Q: The target is a CARD domain-containing protein from Percomorphaceae, possibly just one domain of it: MSRLLTVRSQFIERVSEPVLNKLLDKLLQQRVINDQEMESVRSQQSRADKARDVMDTVRRKGREARLLLIAALCEEDRCLSTELNLNEDRLGKSL

The starting nanobody, numbered sequentially along its chain, is: QVQLVESGGGLVQPGRSLRLSCAASGYNVSLLAMAWYRQAPGKQRELVASITSYGTTKYADSVKGRFTISRDNGKNTVYLQMNSLKPEDTAVYYCNVRYIDYWGQGTQVTVSS

This is the structural model for those sequences.
């Protein structure tokens, strides 16, 4: 399984709803997502569907959007970001 | 596009102070955690100080009590106040948005008599 599919699957399975809400607030504030995309996520019935919608929306928006999601996750859920090997800030190169 | 520009380095005598600045563009410095790193010749880059989006600060043990990280949202700038400088603080200092792969050219700090 590729690393990209593993990161997506683990994010969807493991991110909590409180963390998702904090990520969404930061993504909206930086204009990575718009109000329509925020409402789409909020309309999902399950946490996993919300996480899936966030991940897939950010992935469609390109590298800068993905880096901002990762940085926000590293700040808001250190345990999960560490387990996903997302904490490589000092060596620099992105996904 | 995010850009970070460090400034304020120089040559100073031990015991003196410097204030480093990190001006950001294309990014709001209050949004995510910000950090200062340093790299001395022949050594790995090390974290010196960080400030979270909530304002919580952390410092390397070697600088604790001497260095202070701060943020001025009006100027979109992060600072590192370096007091009681020692020769072992000699390094290139880099500003960084934590966990993002953007590094500037850095600013040289040299502490020597």

A: All structures and binding outcomes here are computed predictions, with no measured affinities behind them.

Q: The first candidate swaps the binder's Arg98 to Ala and Tyr99 to Phe, in the CDR3 loop. What happens?

A: Arg98 only grazes target Ala71, while Tyr99 rests on Ala71, Cys74 and Asn87. Predicted binding is greatly improved, making this the incumbent. The binder shifts, setting Ala98 against target Arg90 and Leu91, and Phe99 against Leu67 and Leu68. Shedding a bulky charge and a hydroxyl may suit these largely greasy surfaces, though neither swap is tested alone.

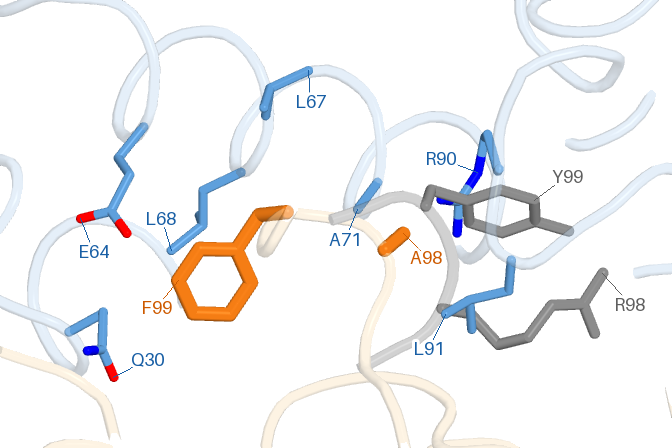
Arg98 to Ala and Tyr99 to Phe near target Leu67, Leu68, Arg90 and Leu91, with the old binder overlaid on the new pose, old side chains gray, new ones orange and target residues blue. Dashes in these pictures mark polar contacts in a single prediction; the text goes by what most predictions agree on, which may be fewer bonds.

Q: What about Leu32 to Phe in CDR1, with Phe99 to Tyr and Tyr102 to Arg in CDR3?

A: Leu32 touches target Ala71 and Ala72, Phe99 lies on Leu67 and Leu68, and Tyr102 has no steady partner. The predicted effect is positive, and all three carry forward. In another shifted pose, Phe32 meets target Gln30, Leu68 and Ala72, Tyr99 covers Ala71, Cys74, Asn87 and Leu91, and Arg102 forms a salt bridge with Glu64. The larger ring at 32 and the new charge pair plausibly both help.

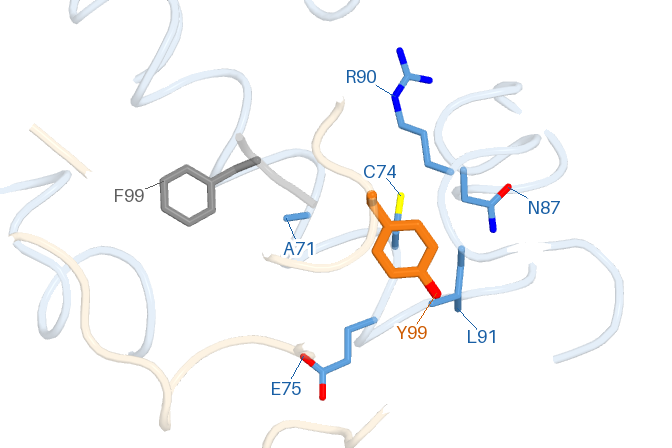
Phe99 to Tyr near target Ala71, Cys74, Asn87 and Leu91, with the old binder overlaid on the new pose.

Q: And Ser50 to Ile in CDR2, with Tyr99 to Ile?

A: Ser50 brushes target Leu95, and Tyr99 has the contacts just described. Predicted binding is reduced. Ile50 reaches target Leu91 and Leu95, but Ile99 touches only Ile70 and Ala71, and the binder's Ile100 leaves Ala71. A branched chain may not replace the ring's broad surface.

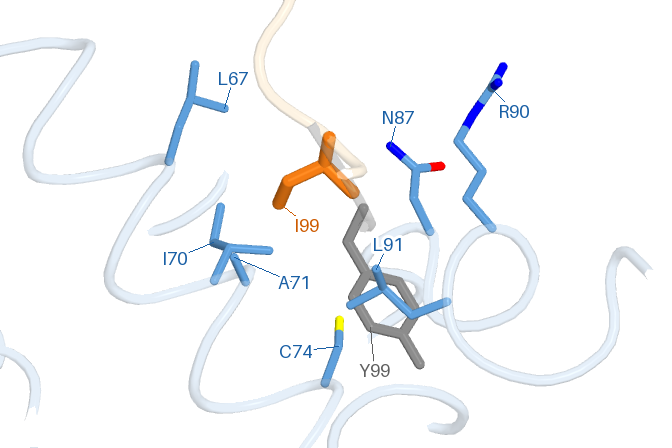
Tyr99 to Ile near target Ile70, Ala71, Cys74 and Asn87.

Q: How do Tyr27 to Leu and Leu31 to Gly fare in CDR1?

A: Tyr27 leans on target Leu68. Leu31 lies against Gln29 and Gln30, its backbone hydrogen-bonded to Lys26. Predicted binding is sharply reduced. Gly31 keeps only the backbone bond and Leu27 merely skims Gln30, so lost packing is a likely cause.

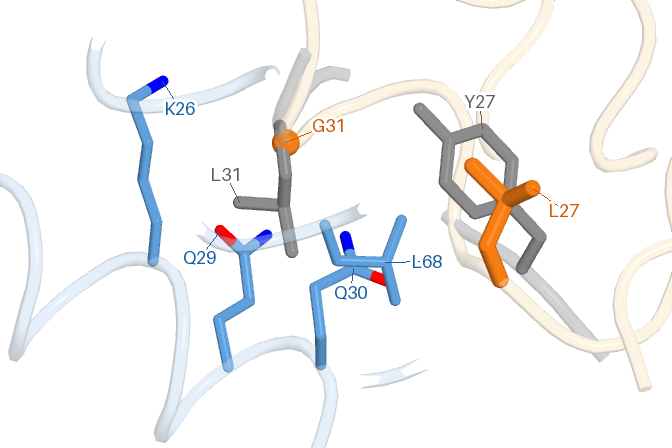
Tyr27 to Leu and Leu31 to Gly near target Lys26, Gln29, Gln30 and Leu68.

Q: What follows from Ala33 to Lys in CDR1 and Lys58 to Glu in CDR2?

A: Ala33 touches target Glu75 and bonds to it through the backbone. Lys58 contacts Leu95 but sits near the like-charged Arg78. Predicted binding is improved, giving a new incumbent. Lys33 keeps the Glu75 contacts, though it also approaches Arg78, and Glu58 hardly reaches Leu95. Removing the repulsion at 58 may help, as may a positive charge near Glu75, but their shares are unknown.

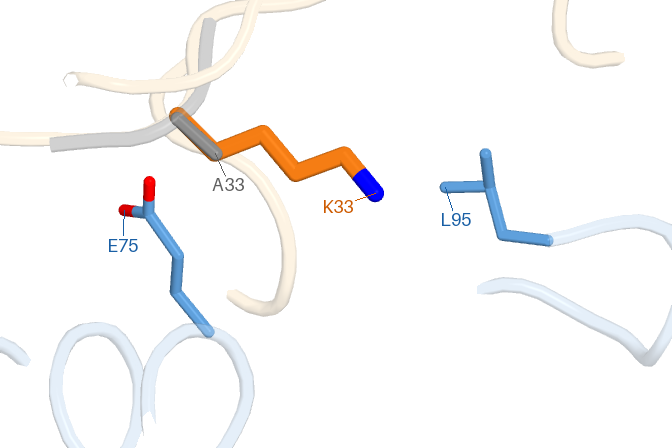
Ala33 to Lys, with target Glu75 and Leu95.

Q: Suppose we take Leu31 to Ile, Tyr54 to Arg in CDR2, and Ile100 to Thr in CDR3?

A: Leu31 contacts target Lys26, Gln29 and Gln30, Tyr54 packs and hydrogen-bonds with Glu76, and Ile100 covers Leu67 and Ala71. The predicted effect is negative. Ile31 keeps its partners, Arg54 pairs with Glu76 but nears the positive Lys22, and Thr100 makes only faint contact. No single swap can be blamed.

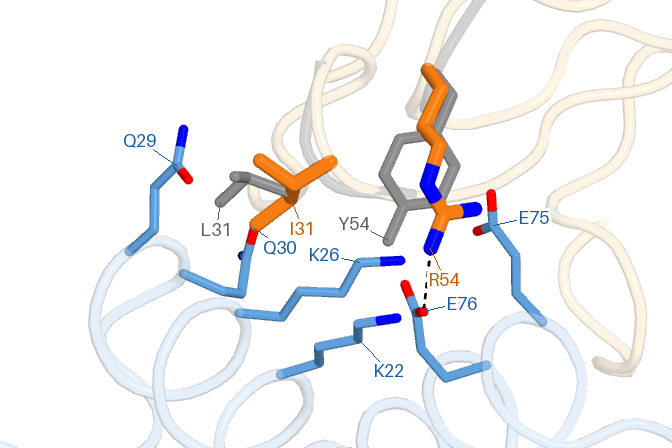
Leu31 to Ile and Tyr54 to Arg near target Lys22, Lys26, Gln30 and Glu76.

Q: What if Leu31 to Ile and Tyr54 to Arg come with Thr56 to Ser instead?

A: The first two start from the same contacts, and Thr56, in CDR2, has no lasting ones. Predicted binding is much reduced. Ile31 still packs, Arg54 again bridges to target Glu76, and Ser56 stays free. The contacts do little to explain so large a drop.

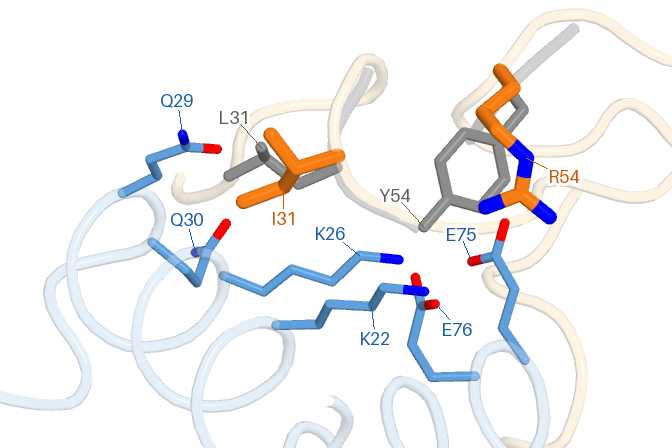
Leu31 to Ile and Tyr54 to Arg beside target Lys26, Gln29, Gln30 and Glu76.

Q: How about Ser53 to Asp and Glu58 to Gly, both in CDR2?

A: Ser53 hydrogen-bonds to target Lys26 and Glu75, while Glu58 grazes Leu95. Predicted binding is reduced. Gly58 touches nothing, and Asp53 gains a salt bridge to Lys26 but sits near the negative Glu76. The binder's Lys33 and Tyr99 form new bonds to Glu75, yet Tyr54 loses Glu76. Repulsion may be unsettling the loop.

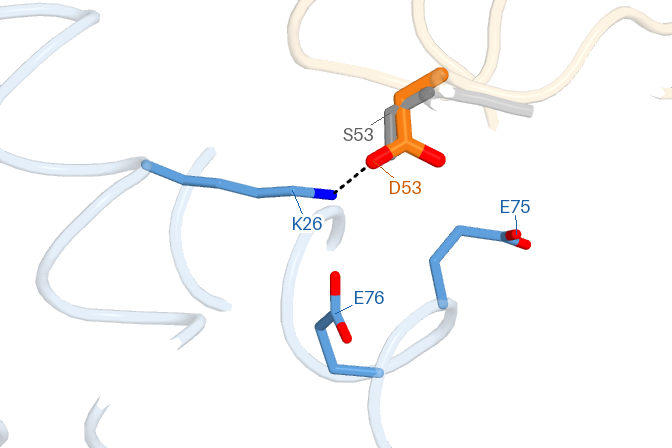
Ser53 to Asp near target Lys26, Glu75 and Glu76.

Q: And Asn28 to Gly in CDR1, with Leu31 to Ile and Thr56 to Ser?

A: Asn28's backbone bonds to target Gln30, Leu31 sits by Lys26, Gln29 and Gln30, and Thr56 is unengaged. The predicted effect is strongly negative. No reliable binding arrangement emerges, so any explanation, such as glycine loosening CDR1, is tentative.

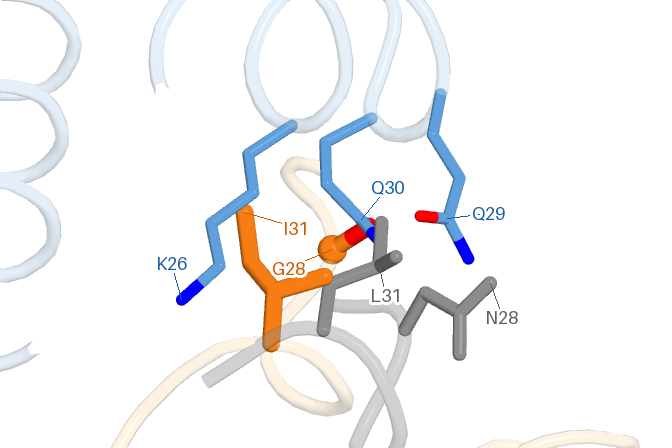
Asn28 to Gly and Leu31 to Ile near target Lys26, Gln29 and Gln30.

Q: What do Leu31 to Ile and Tyr54 to Arg do by themselves?

A: Leu31 again starts on target Lys26, Gln29 and Gln30, and Tyr54 on Glu76. Predicted binding is greatly reduced. Ile31 retains its neighbours, and Arg54 bridges to Glu76 near Lys22. This pair therefore suffices for a loss, perhaps through the missing ring or isoleucine's different shape. The milder loss with Thr100 included remains unexplained.

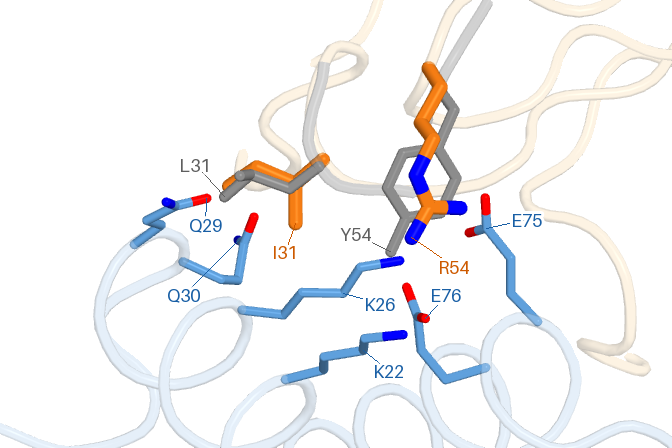
Leu31 to Ile and Tyr54 to Arg with target Lys22, Lys26, Gln30 and Glu76.

Q: What comes of Asn28 to Gly with Thr52 to Asp in CDR2?

A: Asn28 has its backbone bond to target Gln30, and Thr52 skims Glu75. Predicted binding is markedly reduced. Gly28 still bonds to Gln30 and Asp52 finds no partner, but the binder moves, breaking backbone bonds from its Gly26 and Leu31. A floppier CDR1 or an acid near Glu75 could be responsible.

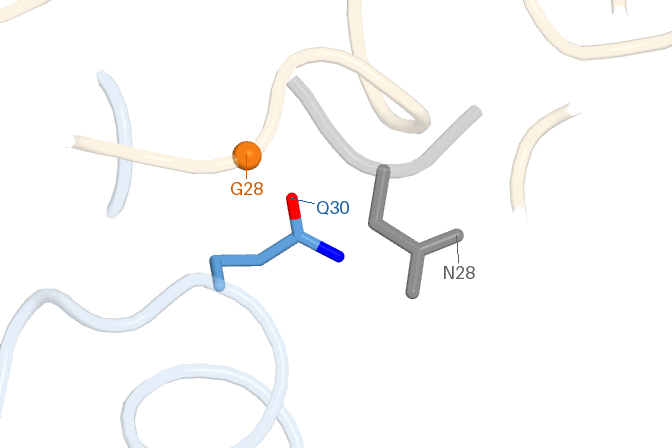
Asn28 to Gly beside target Gln30.

Q: What about Tyr54 to His and Glu58 to Asp?

A: Tyr54 lies against target Glu76 and hydrogen-bonds to it, while Glu58 just reaches Leu95. The predicted effect is negative. His54 only brushes Glu75 and Glu76, and Asp58 has no steady contact. The smaller ring probably lacks tyrosine's reach.

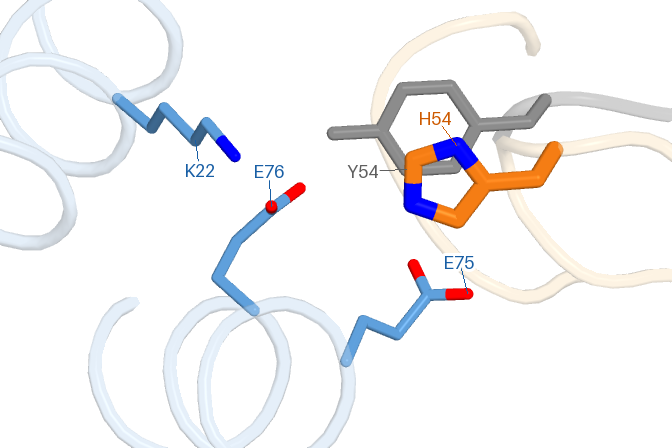
Tyr54 to His near target Lys22, Glu75 and Glu76.

Q: How does a candidate with Phe32 to Asn, Ser53 to Gly and, in CDR3, Asp101 to Gly fare?

A: Phe32 rests on target Gln30 and Leu68, Ser53 links Lys26 and Glu75, and Asp101 grazes Arg63. Predicted binding is sharply reduced, and the binder has no trustworthy placement. Losing both a packing ring and a bonding hydroxyl may be too costly.

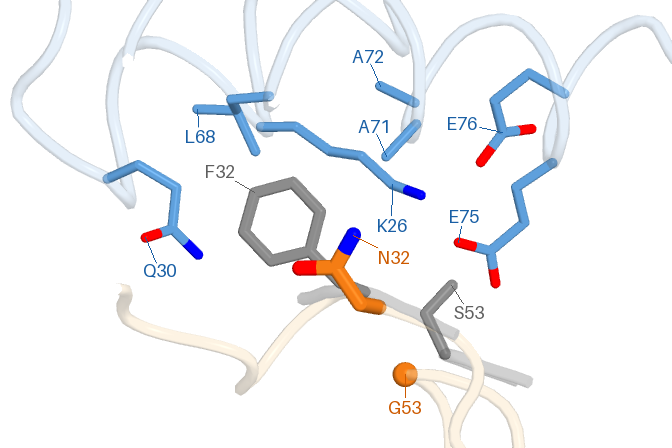
Phe32 to Asn and Ser53 to Gly near target Lys26, Gln30, Leu68 and Glu75.

Q: And Gly26 to His in CDR1, with Ser53 to His and Asp101 to Gln?

A: The binder's Gly26 bonds through its backbone to target Gln30, Ser53 bonds to Lys26 and Glu75, and Asp101 skims Arg63. The predicted effect is strongly negative. His26 keeps its bond and Gln101 brushes Glu88. His53 presses on Lys26 and Glu75 without serine's side-chain bonds, and the binder shifts, loosening Tyr54 from Glu76. Histidine may be too bulky at 53.

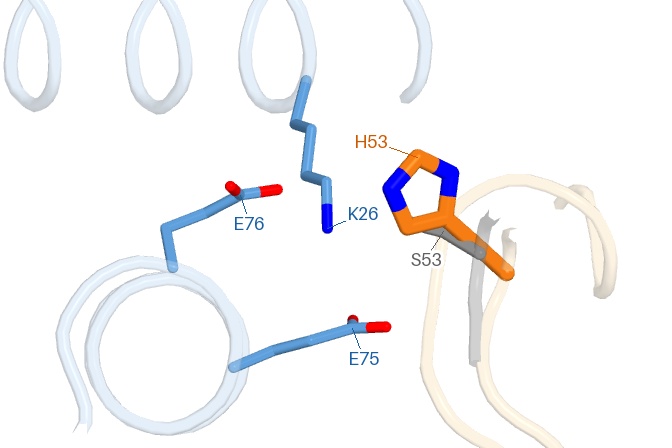
Ser53 to His near target Lys26, Glu75 and Glu76.

Q: What happens with Thr52 to Arg and Ser53 to Glu?

A: Thr52 lightly touches target Glu75, and Ser53 spans Lys26 and Glu75. Predicted binding is much reduced. Arg52 forms a salt bridge with Glu75 and Glu53 with Lys26, but they also approach like charges, Arg78 and Glu76 respectively. The binder's Leu31, Lys33 and Tyr54 lose hydrogen bonds. On this mixed-charge surface, the new pairs seem to cost more than they supply.

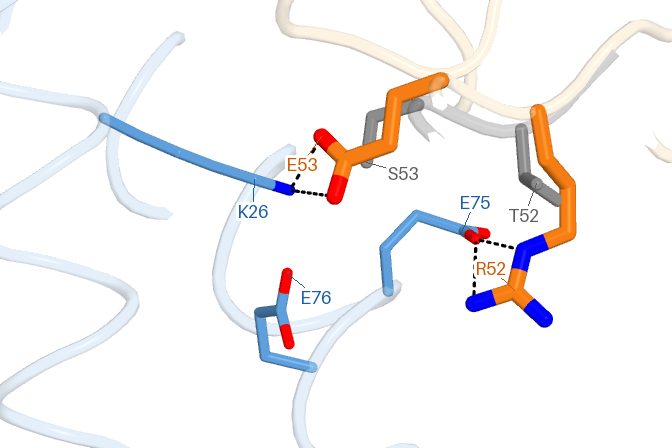
Thr52 to Arg and Ser53 to Glu near target Lys26, Glu75 and Glu76.

Q: What of Tyr27 to Pro and Tyr99 to Asn?

A: In the incumbent, Tyr27 bonds to target Glu64 and lies on Leu68, while Tyr99 covers Ala71, Cys74 and Asn87. Predicted binding is greatly reduced, with no convincing docked arrangement. Two rings disappear, and proline may also distort CDR1.

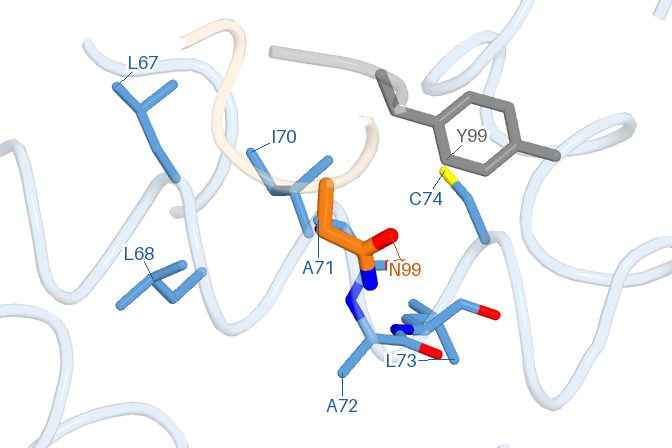
Tyr99 to Asn near target Ala71 and Cys74, with the variant overlaid on the incumbent's pose.

Q: And Asn28 to Tyr, Leu31 to Asp and Ile100 to Gln?

A: Asn28 bonds to target Gln30, Leu31 contacts Lys26, Gln29 and Gln30, and Ile100 sits on Leu67 and Ala71. The predicted effect is heavily negative, leaving the binder's position uncertain. Polar replacements for two greasy side chains plausibly contribute.

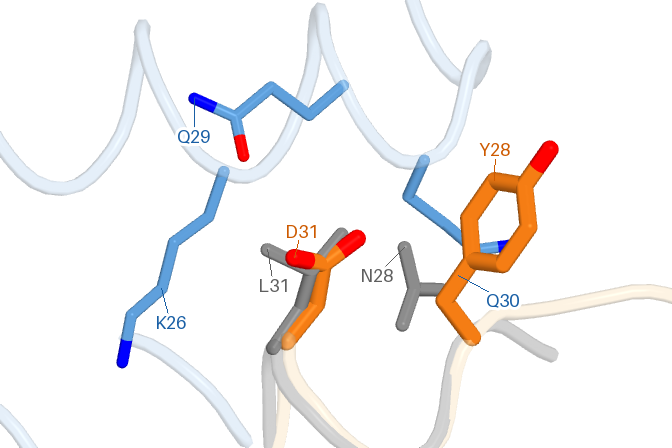
Asn28 to Tyr and Leu31 to Asp near target Lys26, Gln29 and Gln30, with the variant overlaid on the incumbent's pose.

Q: How do Tyr54 to Asp and Arg102 to Tyr turn out?

A: Tyr54 holds target Glu76, and Arg102 pairs with Glu64. Predicted binding is sharply reduced. Asp54 only grazes Glu75, Tyr102 only grazes Leu67, and the binder's Ile100 leaves Ala71. Losing the salt bridge and putting an acid beside glutamates probably both hurt.

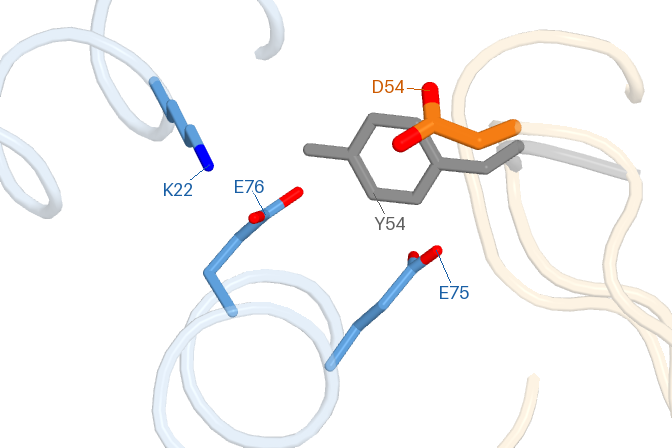
Tyr54 to Asp near target Lys22, Glu75 and Glu76.

Q: What about Leu31 to Gln and Tyr99 to Leu?

A: Leu31 meets target Lys26, Gln29 and Gln30, and Tyr99 meets Ala71, Cys74 and Asn87. Predicted binding is greatly reduced, and no dependable complex appears. This fits a preference for leucine at 31 and a ring at 99, without separating the two.

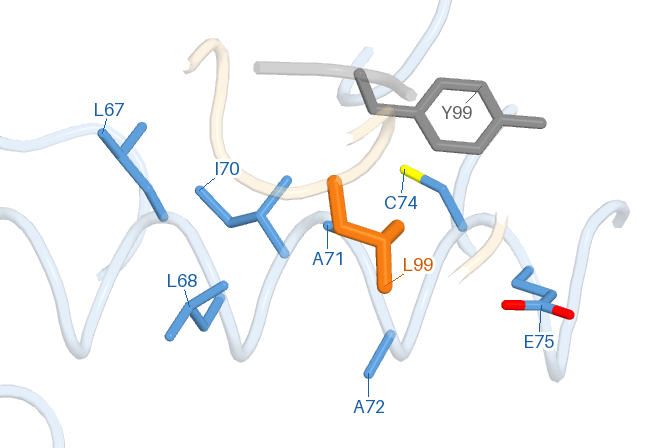
Tyr99 to Leu near target Leu67, Ala71 and Cys74, with the variant overlaid on the incumbent's pose.

Q: Which design is best overall?

A: The incumbent carrying Leu32 to Phe, Ala33 to Lys, Lys58 to Glu, Arg98 to Ala and Tyr102 to Arg. Its predicted binding is greatly improved over the start, with moderate confidence in the interface. Its sequence is: QVQLVESGGGLVQPGRSLRLSCAASGYNVSLFKMAWYRQAPGKQRELVASITSYGTTEYADSVKGRFTISRDNGKNTVYLQMNSLKPEDTAVYYCNVAYIDRWGQGTQVTVSS

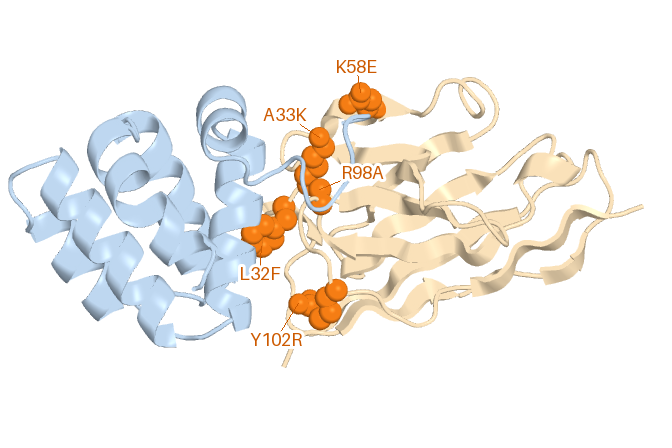
The whole final complex, with the target pale blue, the binder pale orange and side chains that differ from the start as orange spheres.

Q: What does this target want from a binder?

A: The predictions favor rings and greasy side chains against its helices: binder Tyr27 and Phe32 on Leu68, Leu31 on Gln29 and Gln30, Ile100 on Leu67 and Ala71, and an aromatic at 99. CDR1's backbone bonds to target Lys26, Gln30 and Glu75 appear worth preserving. They also favor a small, neutral Ser53 between target Lys26 and Glu75, Tyr54 on Glu76, and Arg102 opposite Glu64, along with Ala98 and the pairing of Lys33 with Glu58.

They disfavor stripping away those rings, putting glycine at 28, or adding charge at 52 to 54, where a salt bridge tends to bring a like charge close too. Since every candidate combines swaps, these preferences are inferences about individual positions.